Biochemist: The target is 3-hydroxydecanoyl-[acyl-carrier-protein] dehydratase from Pseudomonadota, an enzyme of bacterial fatty acid synthesis. Its sequence is: MVDKRNSYKKEDLDASGRGKLFGENGPPLPSGNMLMMDRITTMTESGGNYDKGFIEAEFDIKPDLWFFSCHFTNDPVMPGCLGLDAMWQLVGFYLGWLGGKGKGRALGVGEVKFTGQVLPTAKKVTYRIHLKRVINRKLIMGVADGEVLVDDKCIYTAKDLKVGLFQDTSSF

The starting binder is a nanobody, numbered sequentially rather than by an antibody scheme: QVQLQESGGGLVQAGGSLRLSCAASGSTVIGKLVTWYRQAPGKQREWVATMSKRGKISYASSVEGRFTLSRDNAKNTVYLQMNSLKPEDTAVYYCNLYVDLTVYWGQGTQVTVSS

In silico complex, binder last:
């Protein structure tokens, strides 16, 4: 039985990474350095641009985050792909939040635009996910649009983020 | 420039009611995502209620049945009617508005519920 809350703290997200949030067969979030958010501040089955679900999550930016030292040496910037992955992480989390079972896999994205950057001097990244469709049959799949904001200004947009939950991933 | 002004906060006894207002200038609230959050001292900001772009309203489970979100289009204002208030509702209440790829926040209004 999924504990369906409207918000989650870092401890909860870490528990998800250990497979300890959405039950035995629920999809986990990444753990450790690949977990790209510190908290979920809003989680709803309605709302968003399509009135079909909405997620807001936050990631605190600090100069000592792992990627700033290596991406790039003497030119630190958060990789855009980590923001994109964070949005997929949240779509997968939403599917588990609805009670979906299986292993999460990103299936694709339509359009992604990067129009700004996250520097070590930023305070906070915010992710917003607008669910468009959830398919709940043999394959559980979510389709959403997403935004990444740095200090309240949108710097990435994504259309048609797609994530599926799979019982068997051997055929990938 | 988009600006938001919250008002209507104050001190109220448990079981009482308050109506908060979020008045917008520089953008209409019609067809926009408008959200109320609250934050108590030392706690993470908590989602309270959202009016979607199509006007559908969602509430956090902690306030559902007690709080009501509404909009007055002529006044370009969103209201949060708070009934059956509890000491746990004590917080600064903020509204925000998402317009043109930017989130705009008001300054907040204090709600204090005494037991």
């Amino acid at each position: 039985m999924v504990d369906k809350r409207n918000s989650y703290k870092k401890e909860d997200l870490d528990a998800s990474g250990r497979g300890k949030l959405f039950g035995e067969n629920g999809p986990p979030l990444p753990s450790g350095n690949m977990l790209m958010m510190d908290r979920i501040t809003t989680m709803t089955e309605s709302g968003g641009n399509y009135d079909k679900g909405f997620i807001e999550a936050e990631f605190d930016i600090k100069p000592d985050l792992w990627f700033f030292s290596c991406h790039f040496t003497n030119d630190p910037v958060m990789p855009g792909c980590l923001g994109l992955d964070a949005m997929w992480q949240l779509v997968g989390f939403y599917l588990g939040w609805l009670g979906g079972k299986g292993k999460g896999r990103a299936l694709g994205v339509g359009e992604v635009k990067f129009t700004g950057q996250v520097l070590p001097t930023a305070k906070k990244v915010t992710y917003r996910i607008h669910l468009k469709r959830v398919i709940n049959r043999k394959l559980i799949m979510g389709v959403a649009d997403g935004e990444v904001l740095v200090d309240d200004k949108c710097i990435y947009t994504a259309k048609d983020l797609k994530v599926g939950l799979f019982q068997d991933t051997s055929s990938f | 420039q988009v600006q938001l002004q919250e008002s209507g906060g104050g001190l109220v006894q448990a079981g009482g009611s308050l109506r908060l207002s979020c008045a917008a200038s520089g953008s209409t609230v019609i067809g926009k995502l408008v959200t109320w959050y609250r934050q108590a001292p030392g706690k993470q900001r908590e989602w309270v209620a959202t009016m979607s772009k199509r006007g559908k309203i969602s509430y956090a489970s902690s306030v559902e049945g007690r709080f009501t979100l509404s909009r007055d289009n002529a006044k370009n204002t969103v209201y949060l009617q708070m009934n059956s208030l509890k000491p746990e509702d004590t917080a600064v209440y903020y509204c925000n508005l998402y317009v043109d790829l930017t989130v705009y926040w008001g300054q907040g209004t204090q709600v204090t519920v005494s037991s």

Where does it sit?

Structural biologist: Across several strands and their adjoining loops. Every structure here, and every gain, loss or tie in binding, is computed rather than measured. The binder's framework meets target N6, R39, T42, T44, E56 and E58. Its CDR2 reaches target S46 and D51, while CDR3 lies against target R128, E147, D152 and C154.

Biochemist: Take Y98Q in CDR3. Is that a tighter or a looser binder than the starting design?

Structural biologist: Looser, by prediction. The binder's Y98 rests against target R128 and E147, and with glutamine the complex has no reliable placement. Losing the broad ring may be the cause, but there are no trustworthy new contacts to inspect.

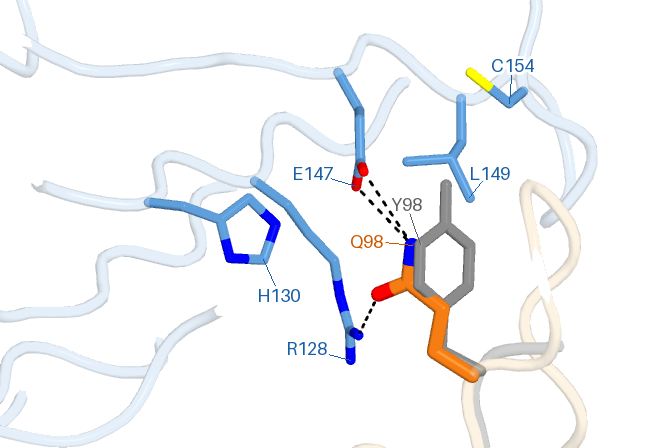
Y98Q near target R128, E147 and L149, with the old side chain gray, the new one orange and target residues blue, as in all the close-ups. Each close-up shows one of several predicted models, with close polar atoms joined by dashes; a bond that most other predictions lack is treated as absent in the text.

Biochemist: With Y98R instead, would binding suffer?

Structural biologist: Yes, it is predicted to suffer badly. Again the binding mode is uncertain. Arginine could in principle pair with target E147, but it gives up the ring and would bring positive charge close to target R128.

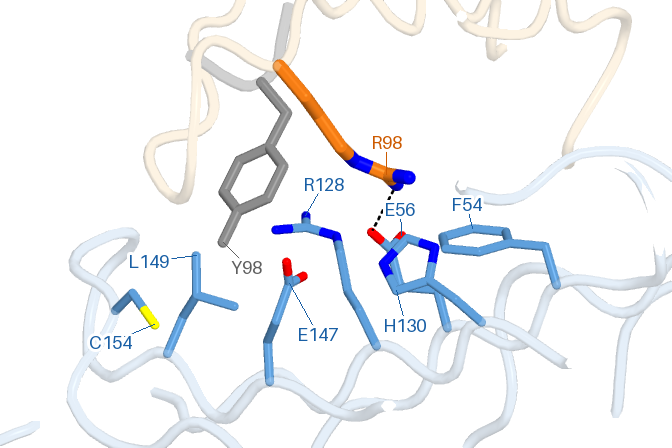
Y98R with target residues including E56, R128 and E147.

Biochemist: Does V103L, also in CDR3, give the target a stronger partner?

Structural biologist: Yes, a much stronger one in the predictions. Valine touches target D152 and shares a backbone hydrogen bond with it. Leucine keeps both and reaches target L149, which the binder's Y98 now touches too. That added nonpolar contact probably outweighs the hydrogen bonds lost from binder S58 to target S46 and binder W105 to target D152. This design becomes the incumbent.

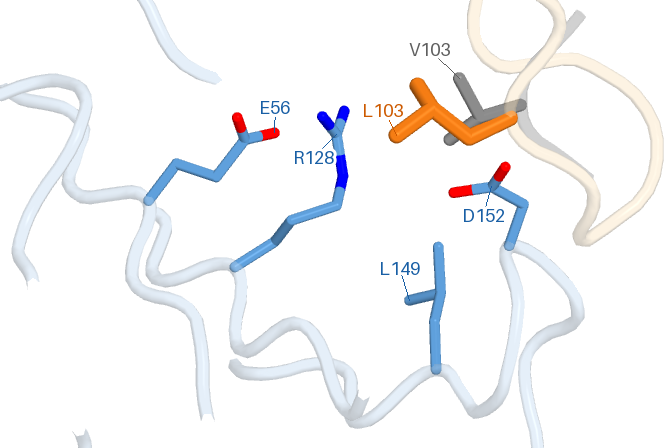
V103L beside target R128, L149 and D152.

Biochemist: Against that incumbent, is the neighbouring T102Q tighter or looser?

Structural biologist: Neither; predicted affinity is about the same. Threonine only grazes target D152 and K153. Glutamine lies against K153 and hydrogen-bonds to the D152 backbone, but such a bond may do little more than replace one with water. Threonine stays.

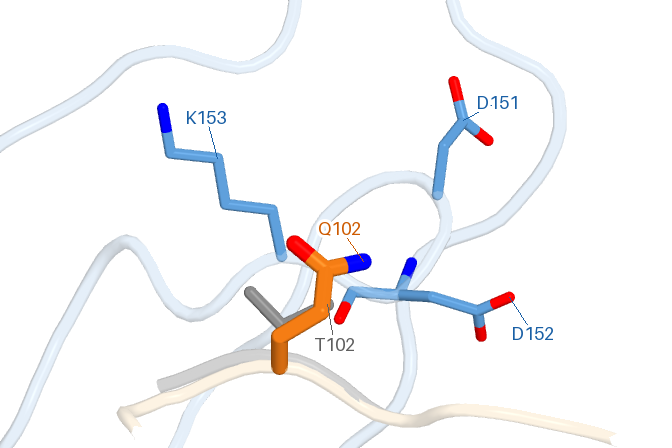
T102Q beside target D151, D152 and K153.

Biochemist: Would T102D hurt binding?

Structural biologist: Yes, the computed loss is large. Aspartate turns that glancing contact into a salt bridge with target K153 and a hydrogen bond to the target's C154 backbone, and other polar contacts appear nearby. However, binder L101 loses its backbone pairing with C154, and binder Y98 leaves target L149. I infer that the new interactions come at the cost of CDR3's fit.

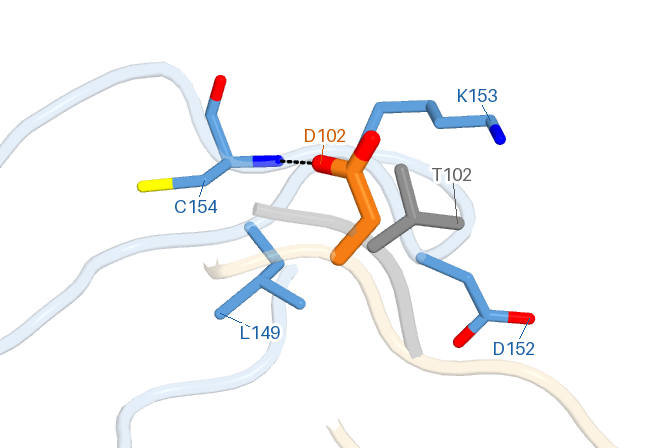
T102D with target L149, D152, K153 and C154.

Biochemist: Does Y98I make a stronger partner?

Structural biologist: No, a far weaker one is predicted. In the incumbent, the tyrosine covers target R128, E147 and L149; with isoleucine, no dependable arrangement emerges. Hydrophobicity alone seems insufficient, perhaps because a short, branched side chain cannot span that patch.

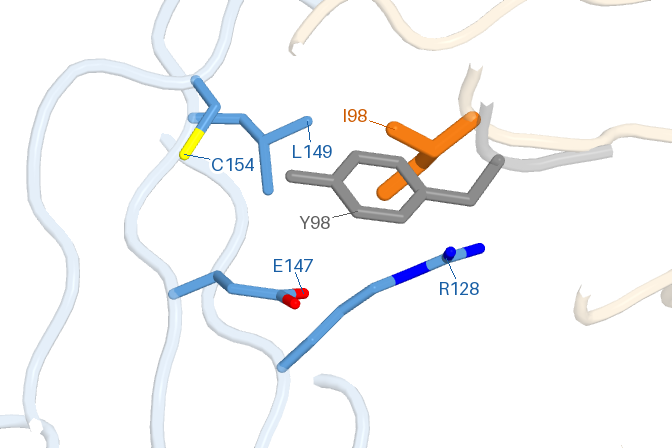
Y98I with target R128, E147, L149 and C154.

Biochemist: Is L101Y, in the same loop, tighter or looser?

Structural biologist: Neither; its modelled affinity roughly matches the incumbent's. Both side chains lean on target C154, and both variants keep the backbone hydrogen bond to it, which may be what counts. Binder R54 and S58 pick up contacts with target D51 and S46, to no clear benefit. Leucine stays.

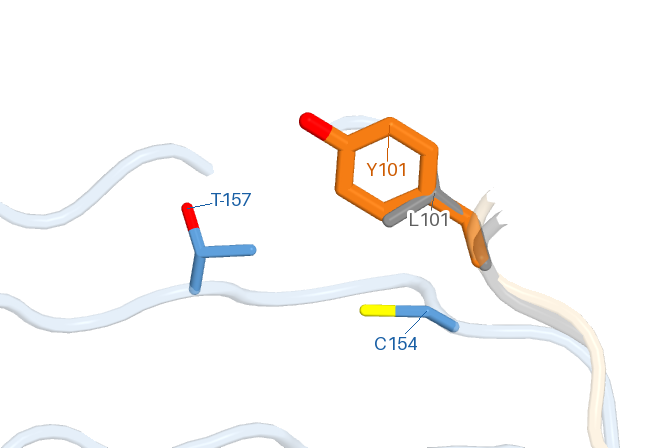
L101Y beside target C154 and T157.

Biochemist: Would binding suffer with L33Y in CDR1?

Structural biologist: No, it is expected to hold steady. Leucine touches target F54, whereas tyrosine lies against target G48 and hydrogen-bonds to its backbone. Elsewhere, binder R54, S58 and Y98 gain contacts while framework Y37 and Q44 lose hydrogen bonds. It looks like an even trade, and the incumbent stands.

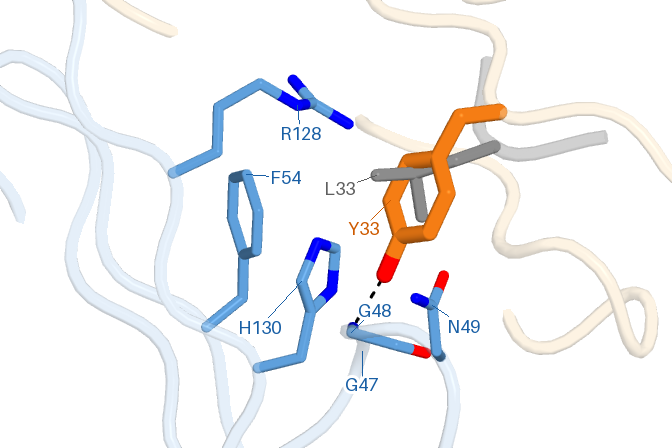
L33Y with target residues including G48, N49 and F54.

Biochemist: Does T102R give the target a stronger partner?

Structural biologist: No, an equivalent one by prediction. Where threonine hardly makes contact, arginine lies along target K153, putting like charges together. Water may screen the repulsion. Since the opposite charge fares far worse here, charge pairing is a poor guide to this position. Threonine is kept.

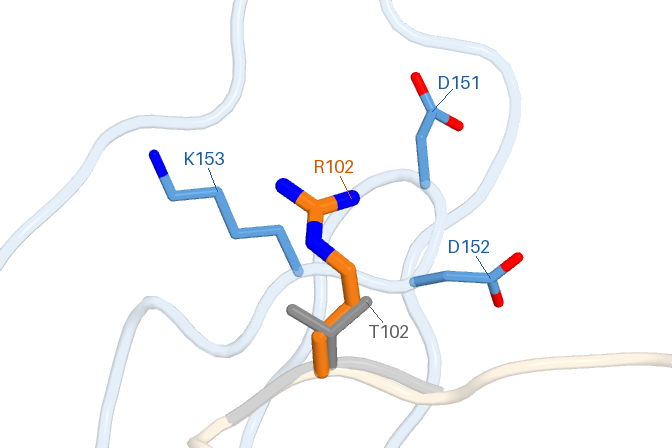
T102R beside target D151, D152 and K153.

Biochemist: What about L103F: tighter or looser?

Structural biologist: Much looser, the predictions say. Leucine fits against target L149 and D152, but the phenylalanine design has no convincing docked position. A rigid ring may be too bulky for that space, though this is only inference.

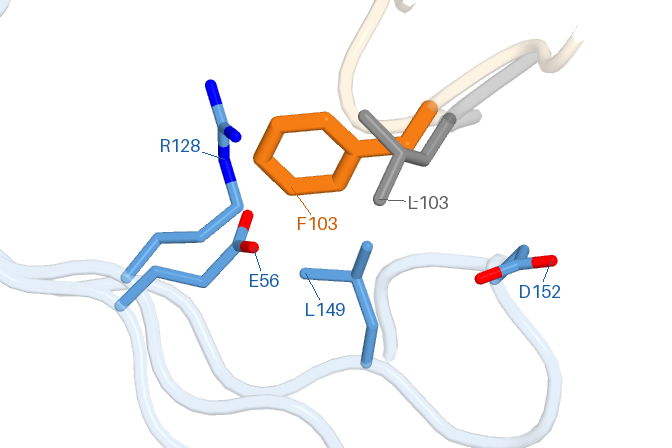
L103F laid onto the earlier design's pose, with target E56, R128, L149 and D152.

Biochemist: Would L103P cost any binding?

Structural biologist: Yes, a great deal of predicted binding. Proline still touches target L149 and D152, but the backbone hydrogen bond to D152 disappears, as one might expect of a residue without an amide hydrogen. Binder L101 also loses its backbone bond to target C154. Binder Y98 leaves target E147 and L149 and hydrogen-bonds to target R128. The new contacts apparently cannot make up for the lost backbone pairing.

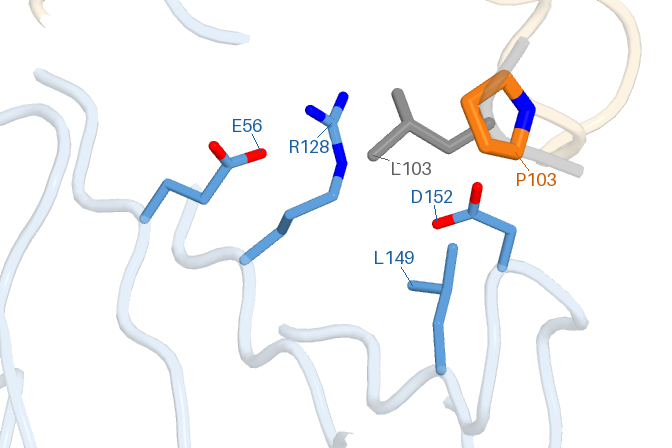
L103P with target E56, R128, L149 and D152.

Biochemist: Does S58I in CDR2 make a stronger partner?

Structural biologist: Yes, a stronger one is predicted. In the incumbent, serine merely brushes target S46. Isoleucine settles against both S46 and target T44, with no other contact changes. Threonine has a methyl group, so even this polar-looking patch offers nonpolar surface, and covering it plausibly explains the gain. V103L/S58I is now the incumbent.

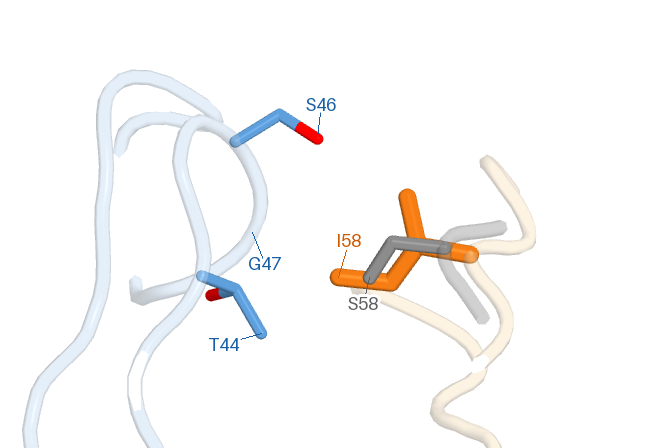
S58I beside target T44, S46 and G47.

Biochemist: On this background, is Y98Q tighter or looser?

Structural biologist: Far looser, as computed. This time there are contacts to examine: glutamine hydrogen-bonds to target R128 and E147, replacing the ring's packing against those residues and L149. Binder Y37, N96 and L103 also engage R128, while Y37 loses its bond to target T42, and binder L33 and Q44 lose contacts too. Hydrogen bonds seem a poor substitute for the aromatic surface.

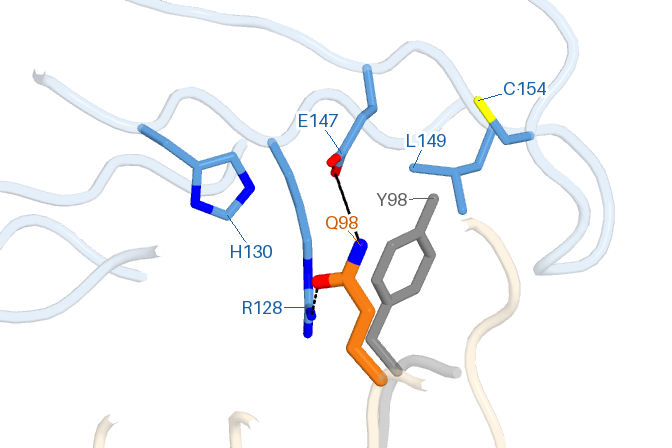
Y98Q on the V103L/S58I background, with target R128, E147 and L149.

Biochemist: And would L101Y harm this incumbent's binding?

Structural biologist: No, predicted binding holds steady. Tyrosine reproduces leucine's packing and backbone bond with target C154, and nothing else changes. The larger side chain finds no additional partner, so leucine remains.

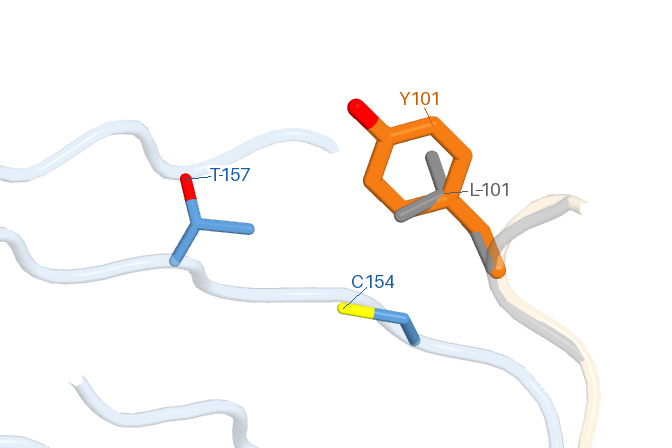
L101Y on the V103L/S58I background, beside target C154 and T157.

Biochemist: Does L103Y give a stronger partner?

Structural biologist: No, a much weaker one in the predictions. Leucine's well-defined contacts with target L149 and D152 give way to a complex that cannot be placed with confidence. Phenylalanine behaves the same way, which points to the ring rather than the hydroxyl.

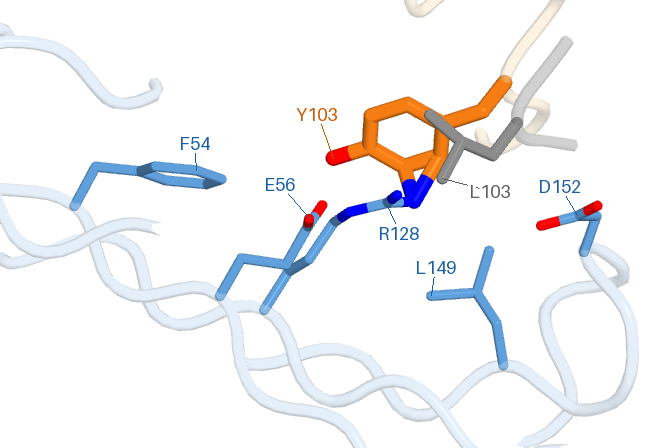
L103Y with target residues including R128, L149 and D152.

Biochemist: Is L33E tighter or looser than the incumbent?

Structural biologist: Tighter, by prediction. In this incumbent, leucine rests against target G48; glutamate instead forms a salt bridge with target R128. Binder R54 gains contact with target D51 and a hydrogen bond to the target's N49 backbone, while binder K53 loses its bond to N49 and binder Y98 leaves target L149. The charge pair is the likeliest benefit, since tyrosine here makes none and only ties. The mutation is carried forward.

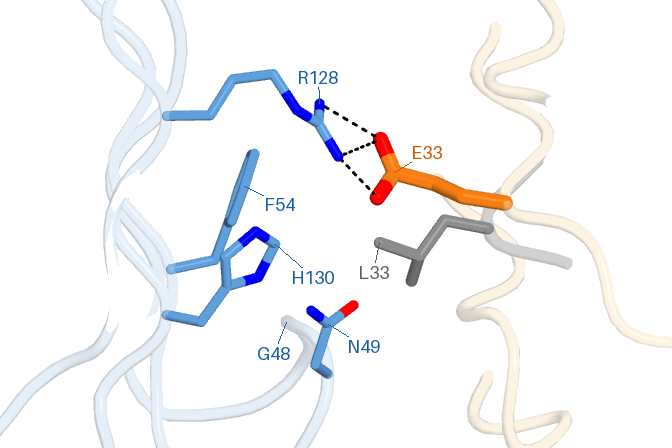
L33E with target residues including G48, F54 and R128.

Biochemist: Which design comes out best overall?

Structural biologist: L33E/S58I/V103L, which has a confidently modelled interface and is predicted to bind far better than the starting nanobody. Its sequence is: QVQLQESGGGLVQAGGSLRLSCAASGSTVIGKEVTWYRQAPGKQREWVATMSKRGKIIYASSVEGRFTLSRDNAKNTVYLQMNSLKPEDTAVYYCNLYVDLTLYWGQGTQVTVSS

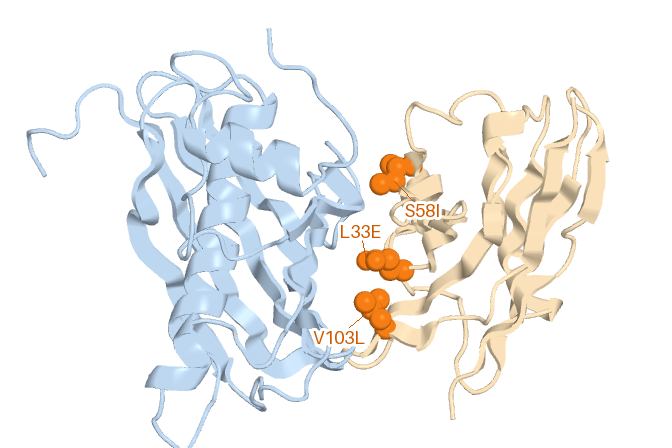
The whole final complex, with the target pale blue, the binder pale orange and the side chains that differ from the start as orange spheres.

Biochemist: So what does this target want from a binder?

Structural biologist: The predictions favor a CDR3 whose backbone pairs with target C154 and D152, through binder positions 101 and 103. Leucine suits 103, where it reaches target L149, and tyrosine suits 98, against target R128 and E147. Outside CDR3, they favor isoleucine at 58 to cover target T44 and S46, and glutamate at 33 to pair with target R128.

Several unchanged binder residues support the modelled interface, though their alternatives are untested. Y37 bonds to target E56, R45 pairs with target E58, W47 lies over target N6, T42 and T44, S52 bonds to target D51, and W105 to target D152.

Position 101 accepts leucine or tyrosine, and 102 accepts threonine, glutamine or arginine. The predictions argue against glutamine, arginine or isoleucine at 98, aromatic rings or proline at 103, and aspartate at 102, where a new salt bridge comes with the loss of backbone pairing next door.